# Side-chain replacements in a nanobody against a DUF721 protein

The target was a DUF721 domain-containing protein from Pasteurellaceae.

Target sequence: MKNNTIKNISDILESSSLSRIVLRANELNSIDKKLQHLLPTEYLGCYRLINLVNNQLVFEVQNATVYRSLQLNQLQLLKLIQCQFPDILQLKFKINPNFQSTK

Starting nanobody, numbered sequentially along the chain: QVQLVESGGGLVQPGGSLRLSCAASGFSLRTASSSWVRQAPGEGFEWVSSINSRGDILDGDSAKGRFTTSRDDAKNTLYLQMSNLQPEDTGVYYCATFHPVGPGLGQASWGQGTQVTVSS

Predicted structure:
């Protein structure tokens, strides 16, 4: 019998699943660190990496202007990302109207 | 018009040194994030290093301890100083940039590359 909680209980209750969660978090942090050097500093507060699912990197972006800019450059950005992370196949951008810039 | 022109490649013996240049025009490297990327014969692209608009540098594993990335804002030129070169460093070296072109707008650019060959 599986107890129902607010998180993915199957993945959290297994030690190998916890190892995979930690490994995925480390992978996202490694990608995010490299992205911080691929985009101009002005853009670091305009986007954030929020997930990697189905070989797709998912970003939240500040507004429609940033969304359009990253979308127009999507193929060249993906090419740069794939230089280190060849398994990433696609970038996805979502506008978050409550997005707060960082320093 | 935006242009990136790499130069400084050539043939060098193992253990040797080269300095690559990437001259940018049409935008200021001071405002951009810039990267060195390489491609060995028959291989995919490998990221070498990056420098952001503040001058913070991040090196890839292939660059640590041997390659130094720098930028001369007055000459609008990106540099890669390579030392202790080995045959596995052979390939075409590209510079790639992402720079602002307006409020919230940016442009990614790639150069044509410069050949580095390390062979005795």
């Amino acid at each position: 019998m599986k107890n129902n909680t607010i998180k993915n209980i199957s993945d959290i209750l297994e030690s190998s699943s916890l190892s995979r969660i930690v490994l995925r978090a480390n992978e996202l942090n490694s990608i995010d660190k490299k992205l911080q050097h691929l985009l101009p500093t002005e853009y670091l507060g305009c986007y954030r990496l929020i997930n990697l699912v189905n070989n797709q990197l998912v970003f939240e972006v500040q507004n429609a202007t940033v969304y359009r800019s990253l979308q127009l450059n999507q193929l060249q950005l993906l090419k740069l990302i794939q230089c280190q992370f060849p398994d990433i196949l696609q970038l996805k951008f979502k506008i978050n109207p409550n997005f707060q810039s960082t320093k | 018009q935006v242009q990136l022109v790499e130069s400084g490649g050539g043939l060098v013996q193992p253990g040797g040194s080269l300095r690559l240049s990437c001259a940018a025009s049409g935008f200021s490297l001071r405002t951009a994030s810039s990267s060195w990327v390489r491609q060995a014969p028959g291989e995919g692209f490998e990221w070498v290093s990056s420098i952001n608009s503040r001058g913070d540098i991040l090196d890839g594993d292939s660059a640590k301890g041997r390659f130094t990335t720098s930028r001369d804002d007055a000459k609008n030129t990106l540099y890669l100083q390579m030392s202790n070169l080995q045959p596995e460093d052979t390939g075409v070296y590209y510079c790639a940039t992402f720079h602002p072109v307006g409020p919230g707008l940016g442009q990614a650019s790639w150069g044509q590359g410069t050949q580095v060959t390390v062979s005795s």

All structures and outcomes below were computational predictions of the interface, and none was measured in a laboratory.

## Arginine 54 to serine

The first variant changed the binder's arginine 54 to serine in CDR2, where the arginine had only grazed target Thr41. It performed on a par with the starting design, which remained the incumbent. Serine made the same marginal contact, suggesting that the long, charged side chain contributed little.

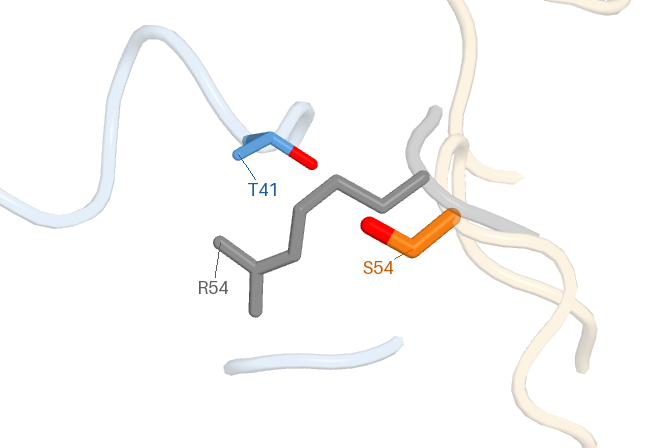
Arginine 54 to serine beside target Thr41, with the old side chain in gray, the new one in orange and target residues in blue. Each close-up shows one of several predicted models, with close polar atoms joined by dashes; only those that persist from model to model count as bonds in the text.

## Glycine 104 to leucine

In CDR3, Gly104 lightly touched target Tyr43, Thr65, Val66 and Ser69. Replacing it with leucine gave a variant that outperformed the incumbent in silico and succeeded it. Leu104 lay against target Glu42, Tyr43 and Val66, and its backbone hydrogen-bonded to Glu42 and Tyr43. The leucine probably covered a partly hydrophobic patch that glycine had left open.

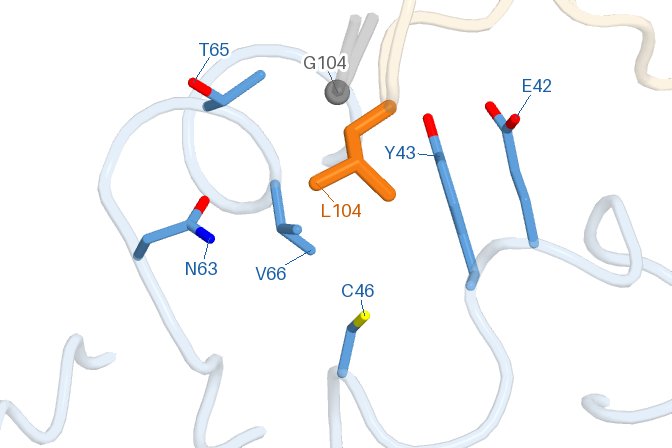
Glycine 104 to leucine among target Glu42, Tyr43, Thr65 and Val66.

## Serine 33 to isoleucine, serine 50 to methionine, isoleucine 57 to asparagine and leucine 58 to serine

These replacements were made together. Ser33, in CDR1, had contacted target Leu38 and Leu39 and hydrogen-bonded to the Leu39 backbone. In CDR2, Ser50 met target His37, Ile57 brushed it, and Leu58 lay against Lys33 and His37.

The variant underperformed the incumbent by a wide margin and could not be placed reliably on the target. Losing the Ser33 hydroxyl or crowding His37 might have contributed, but no single replacement could be blamed.

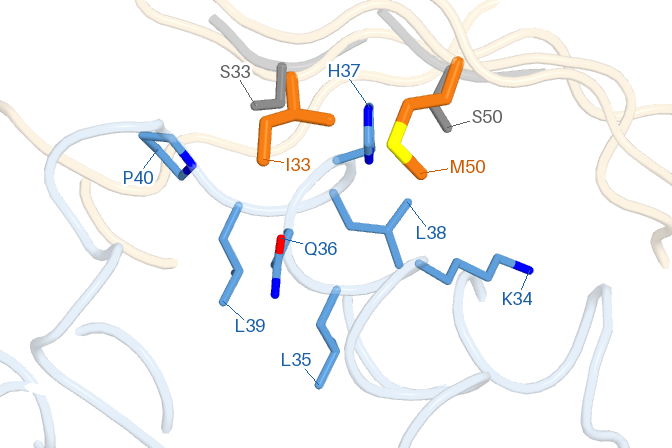
Serine 33 to isoleucine and serine 50 to methionine, overlaid on the incumbent's pose near target His37, Leu38 and Leu39.

## Leucine 104 to threonine

The next variant changed leucine 104 to threonine at the CDR3 contact with target Glu42, Tyr43 and Val66. It underperformed in silico, and leucine was kept. Thr104 made backbone hydrogen bonds to target Tyr43 and Ser69, but its packing was limited to Val66. The shorter, more polar side chain probably covered too little of the patch.

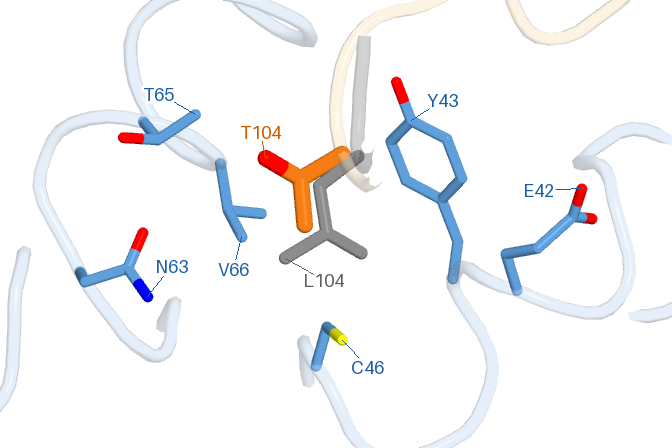
Leucine 104 to threonine near target Glu42, Tyr43 and Val66.

## Alanine 108 to leucine

Ala108, in CDR3, rested against target Asn73 and Gln76 and hydrogen-bonded to Asn73 through its backbone. With leucine there, the variant greatly outperformed the incumbent in silico and took its place. Leu108 kept those contacts and also reached target Leu77 and Leu80, while the binder's Leu104 gained contact with target Thr65. Burying the helix's leucines beneath a larger nonpolar side chain likely accounted for the gain.

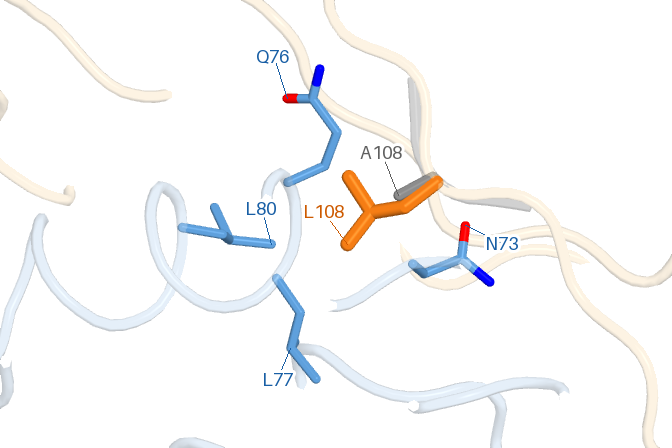
Alanine 108 to leucine beside target Asn73, Gln76, Leu77 and Leu80.

## Leucine 58 to serine

The CDR2 replacement of leucine 58 to serine was then tested alone, at the contact with target Lys33 and His37. Computed performance was essentially unchanged, and the incumbent stood. Serine retained only the His37 contact, so packing against Lys33 appeared dispensable.

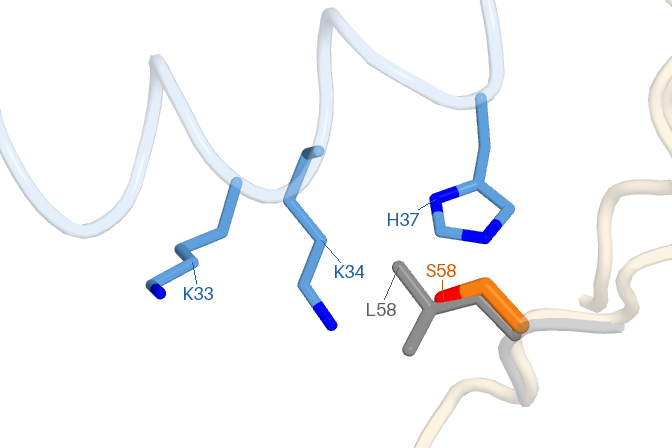
Leucine 58 to serine near target Lys33, Lys34 and His37.

## Asparagine 52 to histidine

Asn52, in CDR2, had only faint contact with target Gln36, His37 and Thr41. The histidine variant underperformed in silico and was dropped. His52 hydrogen-bonded to target Thr41 and the Gln36 backbone and pressed against His37 and Thr41. Elsewhere, the binder's Phe98 gained target Tyr43 and Leu70, but its Leu108 lost target Leu80. The ring may have shifted the binder at the expense of that hydrophobic contact.

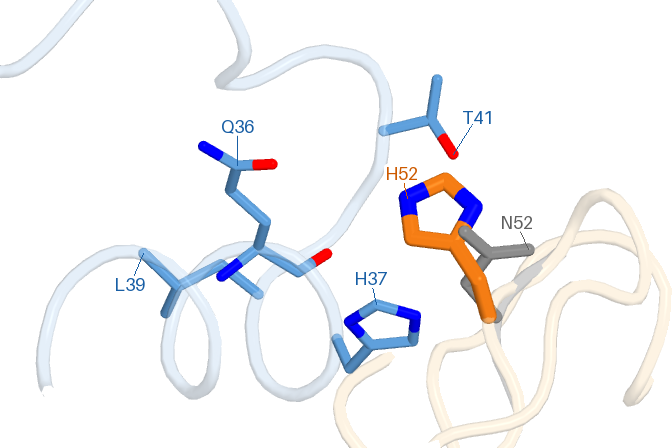
Asparagine 52 to histidine beside target Gln36, His37 and Thr41.

## Serine 35 to isoleucine

In CDR1, serine 35 to isoleucine enlarged a side chain that just reached target His37, Leu38 and Leu80. The incumbent outperformed this variant in silico and was retained. Ile35 met both target leucines, and the binder's Ser50 gained a hydrogen bond to His37. However, framework residues Phe45 and Trp47 lost their hold on target Cys83, including a backbone hydrogen bond from Trp47. In this setting, the added bulk may have displaced the framework.

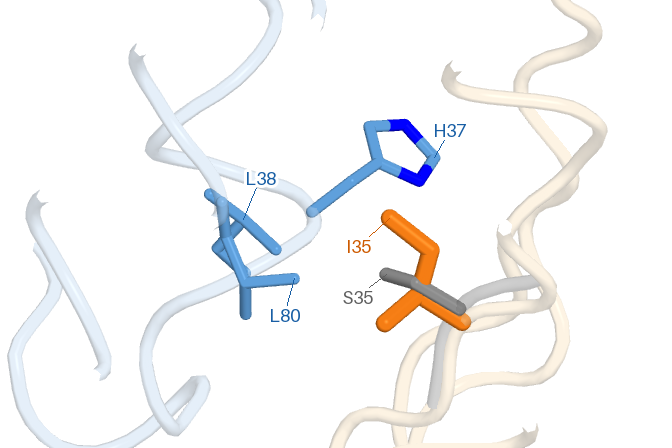
Serine 35 to isoleucine near target His37, Leu38 and Leu80.

## Serine 33 to threonine, serine 35 to methionine, phenylalanine 98 to leucine and leucine 105 to phenylalanine

This variant altered CDR1 and CDR3 together. Ser33 had contacted target Leu38 and bonded to the Leu39 backbone, while Ser35 skimmed His37, Leu38 and Leu80. Phe98 had lain against target Leu39, Pro40 and Asn73, and Leu105 against Thr65 and Ser69.

The combination underperformed severely in silico, yielding no dependable binding geometry, and was discarded. Removal of the Phe98 ring was one plausible cause, although the effects could not be separated.

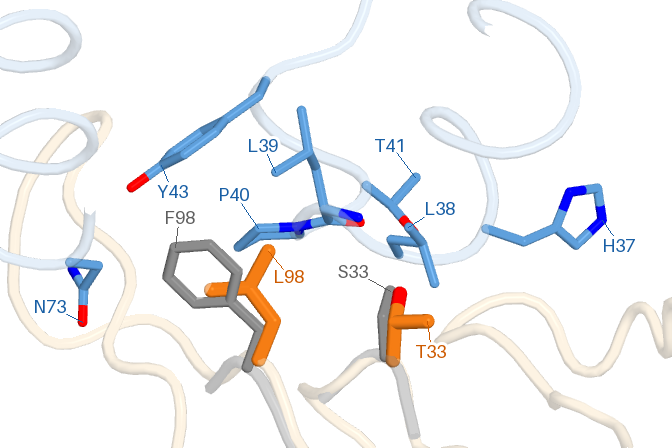
Phenylalanine 98 to leucine and serine 33 to threonine, overlaid on the incumbent's pose near target Leu38, Leu39, Pro40 and Asn73.

## Leucine 58 to methionine

Leucine 58 to methionine placed a more flexible CDR2 side chain at the contact with target Lys33 and His37. The variant roughly matched the incumbent in silico and was not adopted. Methionine kept both contacts and added target Lys34. Together with the serine result, this suggested a tolerant position where extra packing earned little.

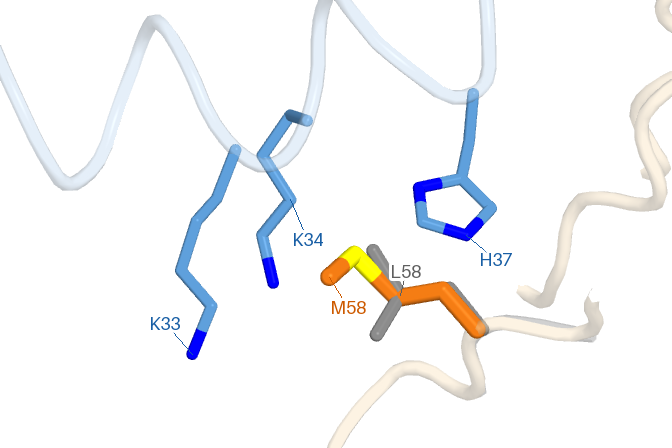
Leucine 58 to methionine beside target Lys33, Lys34 and His37.

## Phenylalanine 98 to tyrosine

A hydroxyl was added to the CDR3 ring that lay against target Leu39, Pro40 and Asn73. The resulting variant underperformed in silico, so phenylalanine stayed. Tyr98 preserved those contacts and hydrogen-bonded to Asn73, but the binder's Leu108 lost target Leu80. Accommodating the hydroxyl may have cost more in neighboring packing than the bond returned.

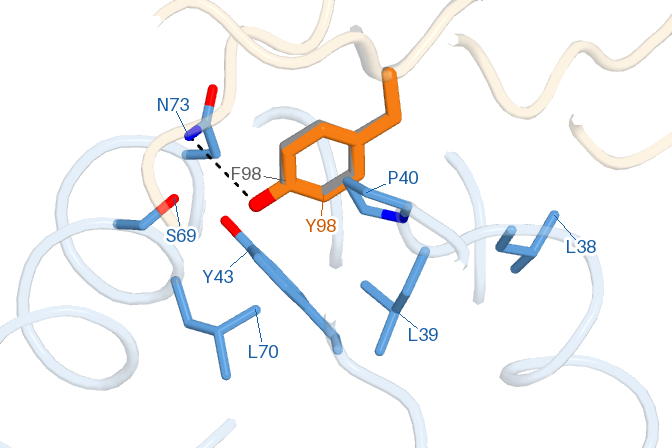
Phenylalanine 98 to tyrosine among target Leu39, Pro40, Tyr43 and Asn73.

## Phenylalanine 98 to aspartate

Phenylalanine 98 to aspartate put a short, acidic side chain at the same site facing target Leu39, Pro40 and Asn73. This variant heavily underperformed the incumbent, and its placement on the target was uncertain. A carboxylate was probably costly to bury in these largely nonpolar surroundings and too small to fill the ring's space.

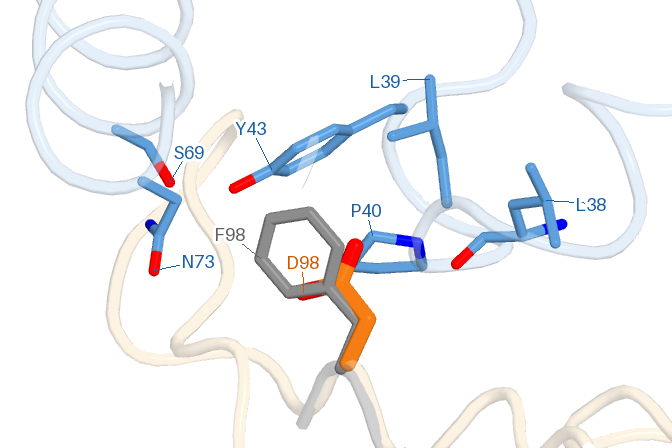
Phenylalanine 98 to aspartate, overlaid on the incumbent's pose near target Leu39, Pro40 and Asn73.

## Glutamine 107 to histidine

Gln107, in CDR3, made only glancing contact with target Asn73. Replacing it with histidine left computed performance about level, and the incumbent was kept. Histidine was equally peripheral, consistent with a side chain that played little part in the interface.

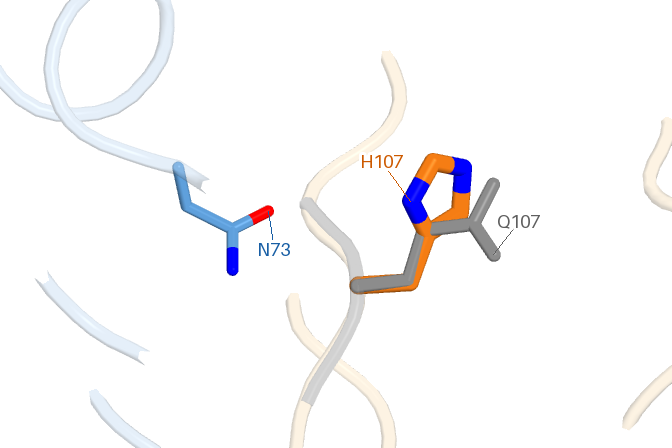
Glutamine 107 to histidine near target Asn73.

## Serine 33 to arginine

Serine 33 to arginine introduced a long, charged side chain where CDR1 contacted target Leu38 and bonded to the Leu39 backbone. In silico, the variant underperformed by a large margin and was rejected.

Arg33 hydrogen-bonded to target Thr41 and the backbones of Gln36 and Leu39, and it lay along His37, Leu38 and Leu39. The binder's Phe98 also gained target Tyr43. However, its Trp47 lost both packing and backbone bonding with target Cys83, and its Ser53 lost a hydrogen bond to Thr41. Arginine seemed too large to fit without disturbing established contacts.

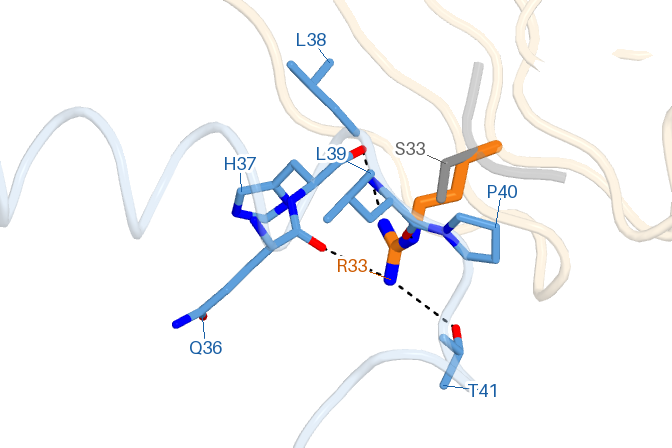
Serine 33 to arginine beside target Gln36, His37, Leu38, Leu39 and Thr41.

## Proline 103 to tyrosine

Pro103, in CDR3, sat at the fringe of target Glu42 and Thr65. The tyrosine variant neither outperformed nor underperformed appreciably in silico, and proline remained. Tyr103 only grazed Thr65, and the binder's Leu104 lost its backbone hydrogen bond to Glu42. That bond was apparently not essential.

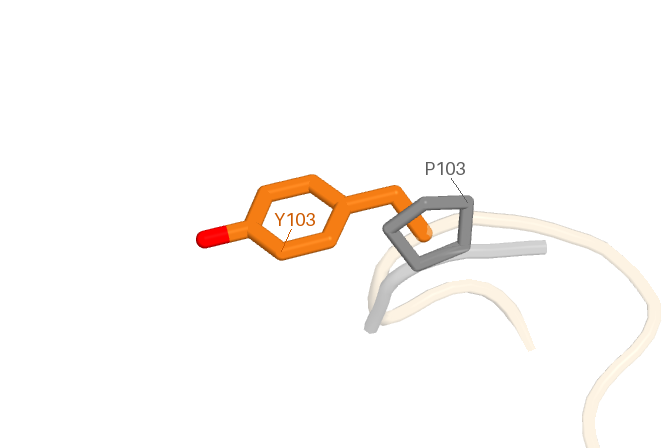
Proline 103 to tyrosine, with no target residue close enough to be drawn.

## Serine 35 to isoleucine, serine 50 to alanine, leucine 58 to serine and leucine 108 to isoleucine

These replacements spanned all three CDRs. Ser35 had lightly touched target His37, Leu38 and Leu80, Ser50 had met His37, and Leu58 had met Lys33 and His37. Leu108 had covered target Asn73, Gln76, Leu77 and Leu80. The variant outperformed the incumbent in silico, and all its replacements were carried forward.

Ile35 rested on target Leu38, Ala50 eased away from His37, and Ile108 preserved the leucine's contacts. Ser58 still touched His37 and, along with the backbone of the binder's Asp59, hydrogen-bonded to target Lys34. The binder's Asn52 gained a bond to the target's Gln36 backbone. In the framework, Phe45 lost target Cys83 and Trp110 stopped packing against target Gln76.

Alone, Ile35 had underperformed and Ser58 had been neutral. Smaller side chains at 50 and 58 may have let the binder settle around the isoleucine, but no replacement could be credited individually.

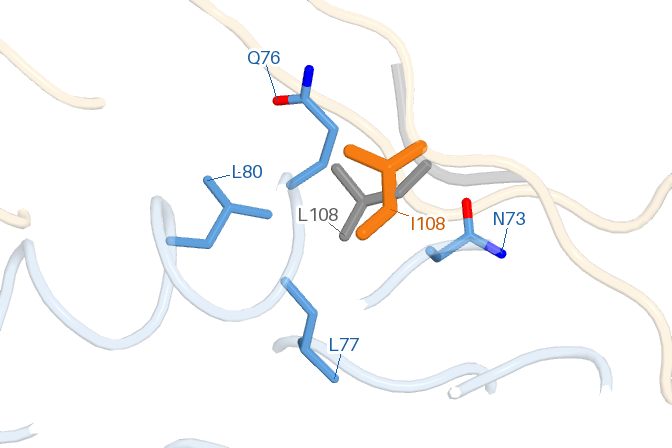
Leucine 108 to isoleucine beside target Asn73, Gln76, Leu77 and Leu80.

## Aspartate 56 to asparagine

Aspartate 56 to asparagine removed a CDR2 charge in marginal contact with target His37. The variant performed comparably in silico and did not displace the incumbent. Asn56 stayed at the margin, although the binder's Leu105 lost contact with target Thr65. The charge appeared to matter little.

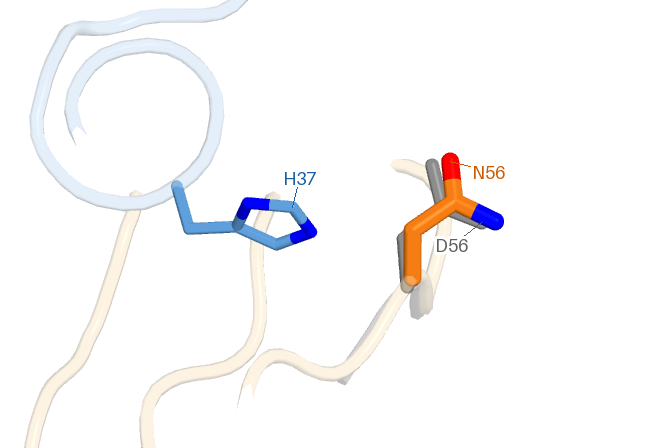
Aspartate 56 to asparagine near target His37.

## Phenylalanine 98 to valine

Phenylalanine 98 to valine put a small nonpolar side chain at the CDR3 contact with target Leu39, Pro40 and Asn73. The variant drastically underperformed in silico, with no trustworthy docked arrangement. Hydrophobicity alone seemed insufficient, probably because valine could not fill the space left by the ring.

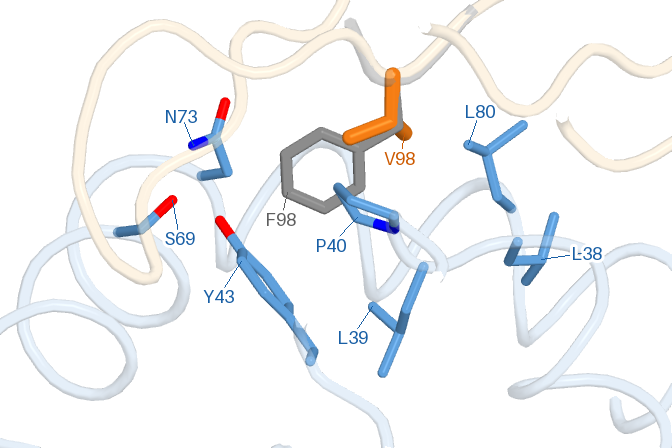
Phenylalanine 98 to valine, overlaid on the incumbent's pose near target Leu39, Pro40 and Asn73.

## Best design and target preferences

The best design carried serine 35 to isoleucine, serine 50 to alanine, leucine 58 to serine, glycine 104 to leucine and alanine 108 to isoleucine. It far outperformed the starting nanobody in silico, and its interface was predicted with confidence.

Final sequence: QVQLVESGGGLVQPGGSLRLSCAASGFSLRTASSIWVRQAPGEGFEWVSAINSRGDISDGDSAKGRFTTSRDDAKNTLYLQMSNLQPEDTGVYYCATFHPVGPLLGQISWGQGTQVTVSS

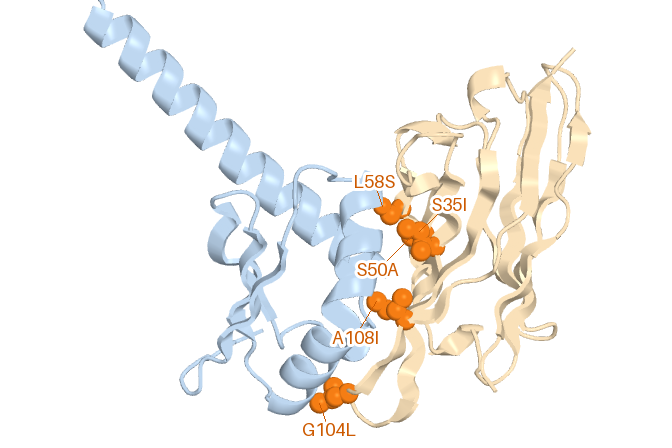
The whole final complex, with the target in pale blue, the binder in pale orange and side chains that differ from the start as orange spheres.

The predictions favored sizable nonpolar side chains in CDR3: leucine at 104 against target Tyr43 and Val66, and leucine or isoleucine at 108 against target Leu77 and Leu80. At 98, phenylalanine against target Leu39 and Pro40 outperformed every alternative tried. Ser33 supplied a compact hydrogen-bond partner for the target's Leu39 backbone, whereas Ile35 was favored only alongside its accompanying replacements.

Contacts left unedited included Gly106, whose backbone bonded to target Tyr43, Ser69 and Asn73, and framework Trp47 and Trp110, which met target Cys83 and Leu80, respectively. Binder positions 54, 56, 58, 103 and 107 tolerated the single replacements tried.

The predictions disfavored small or polar residues at 98, arginine at 33, histidine at 52 and threonine at 104. Added hydrogen bonds did not ensure a gain, and single replacements that cost Trp47 its contact with target Cys83, or residue 108 its contact with target Leu80, consistently underperformed in silico.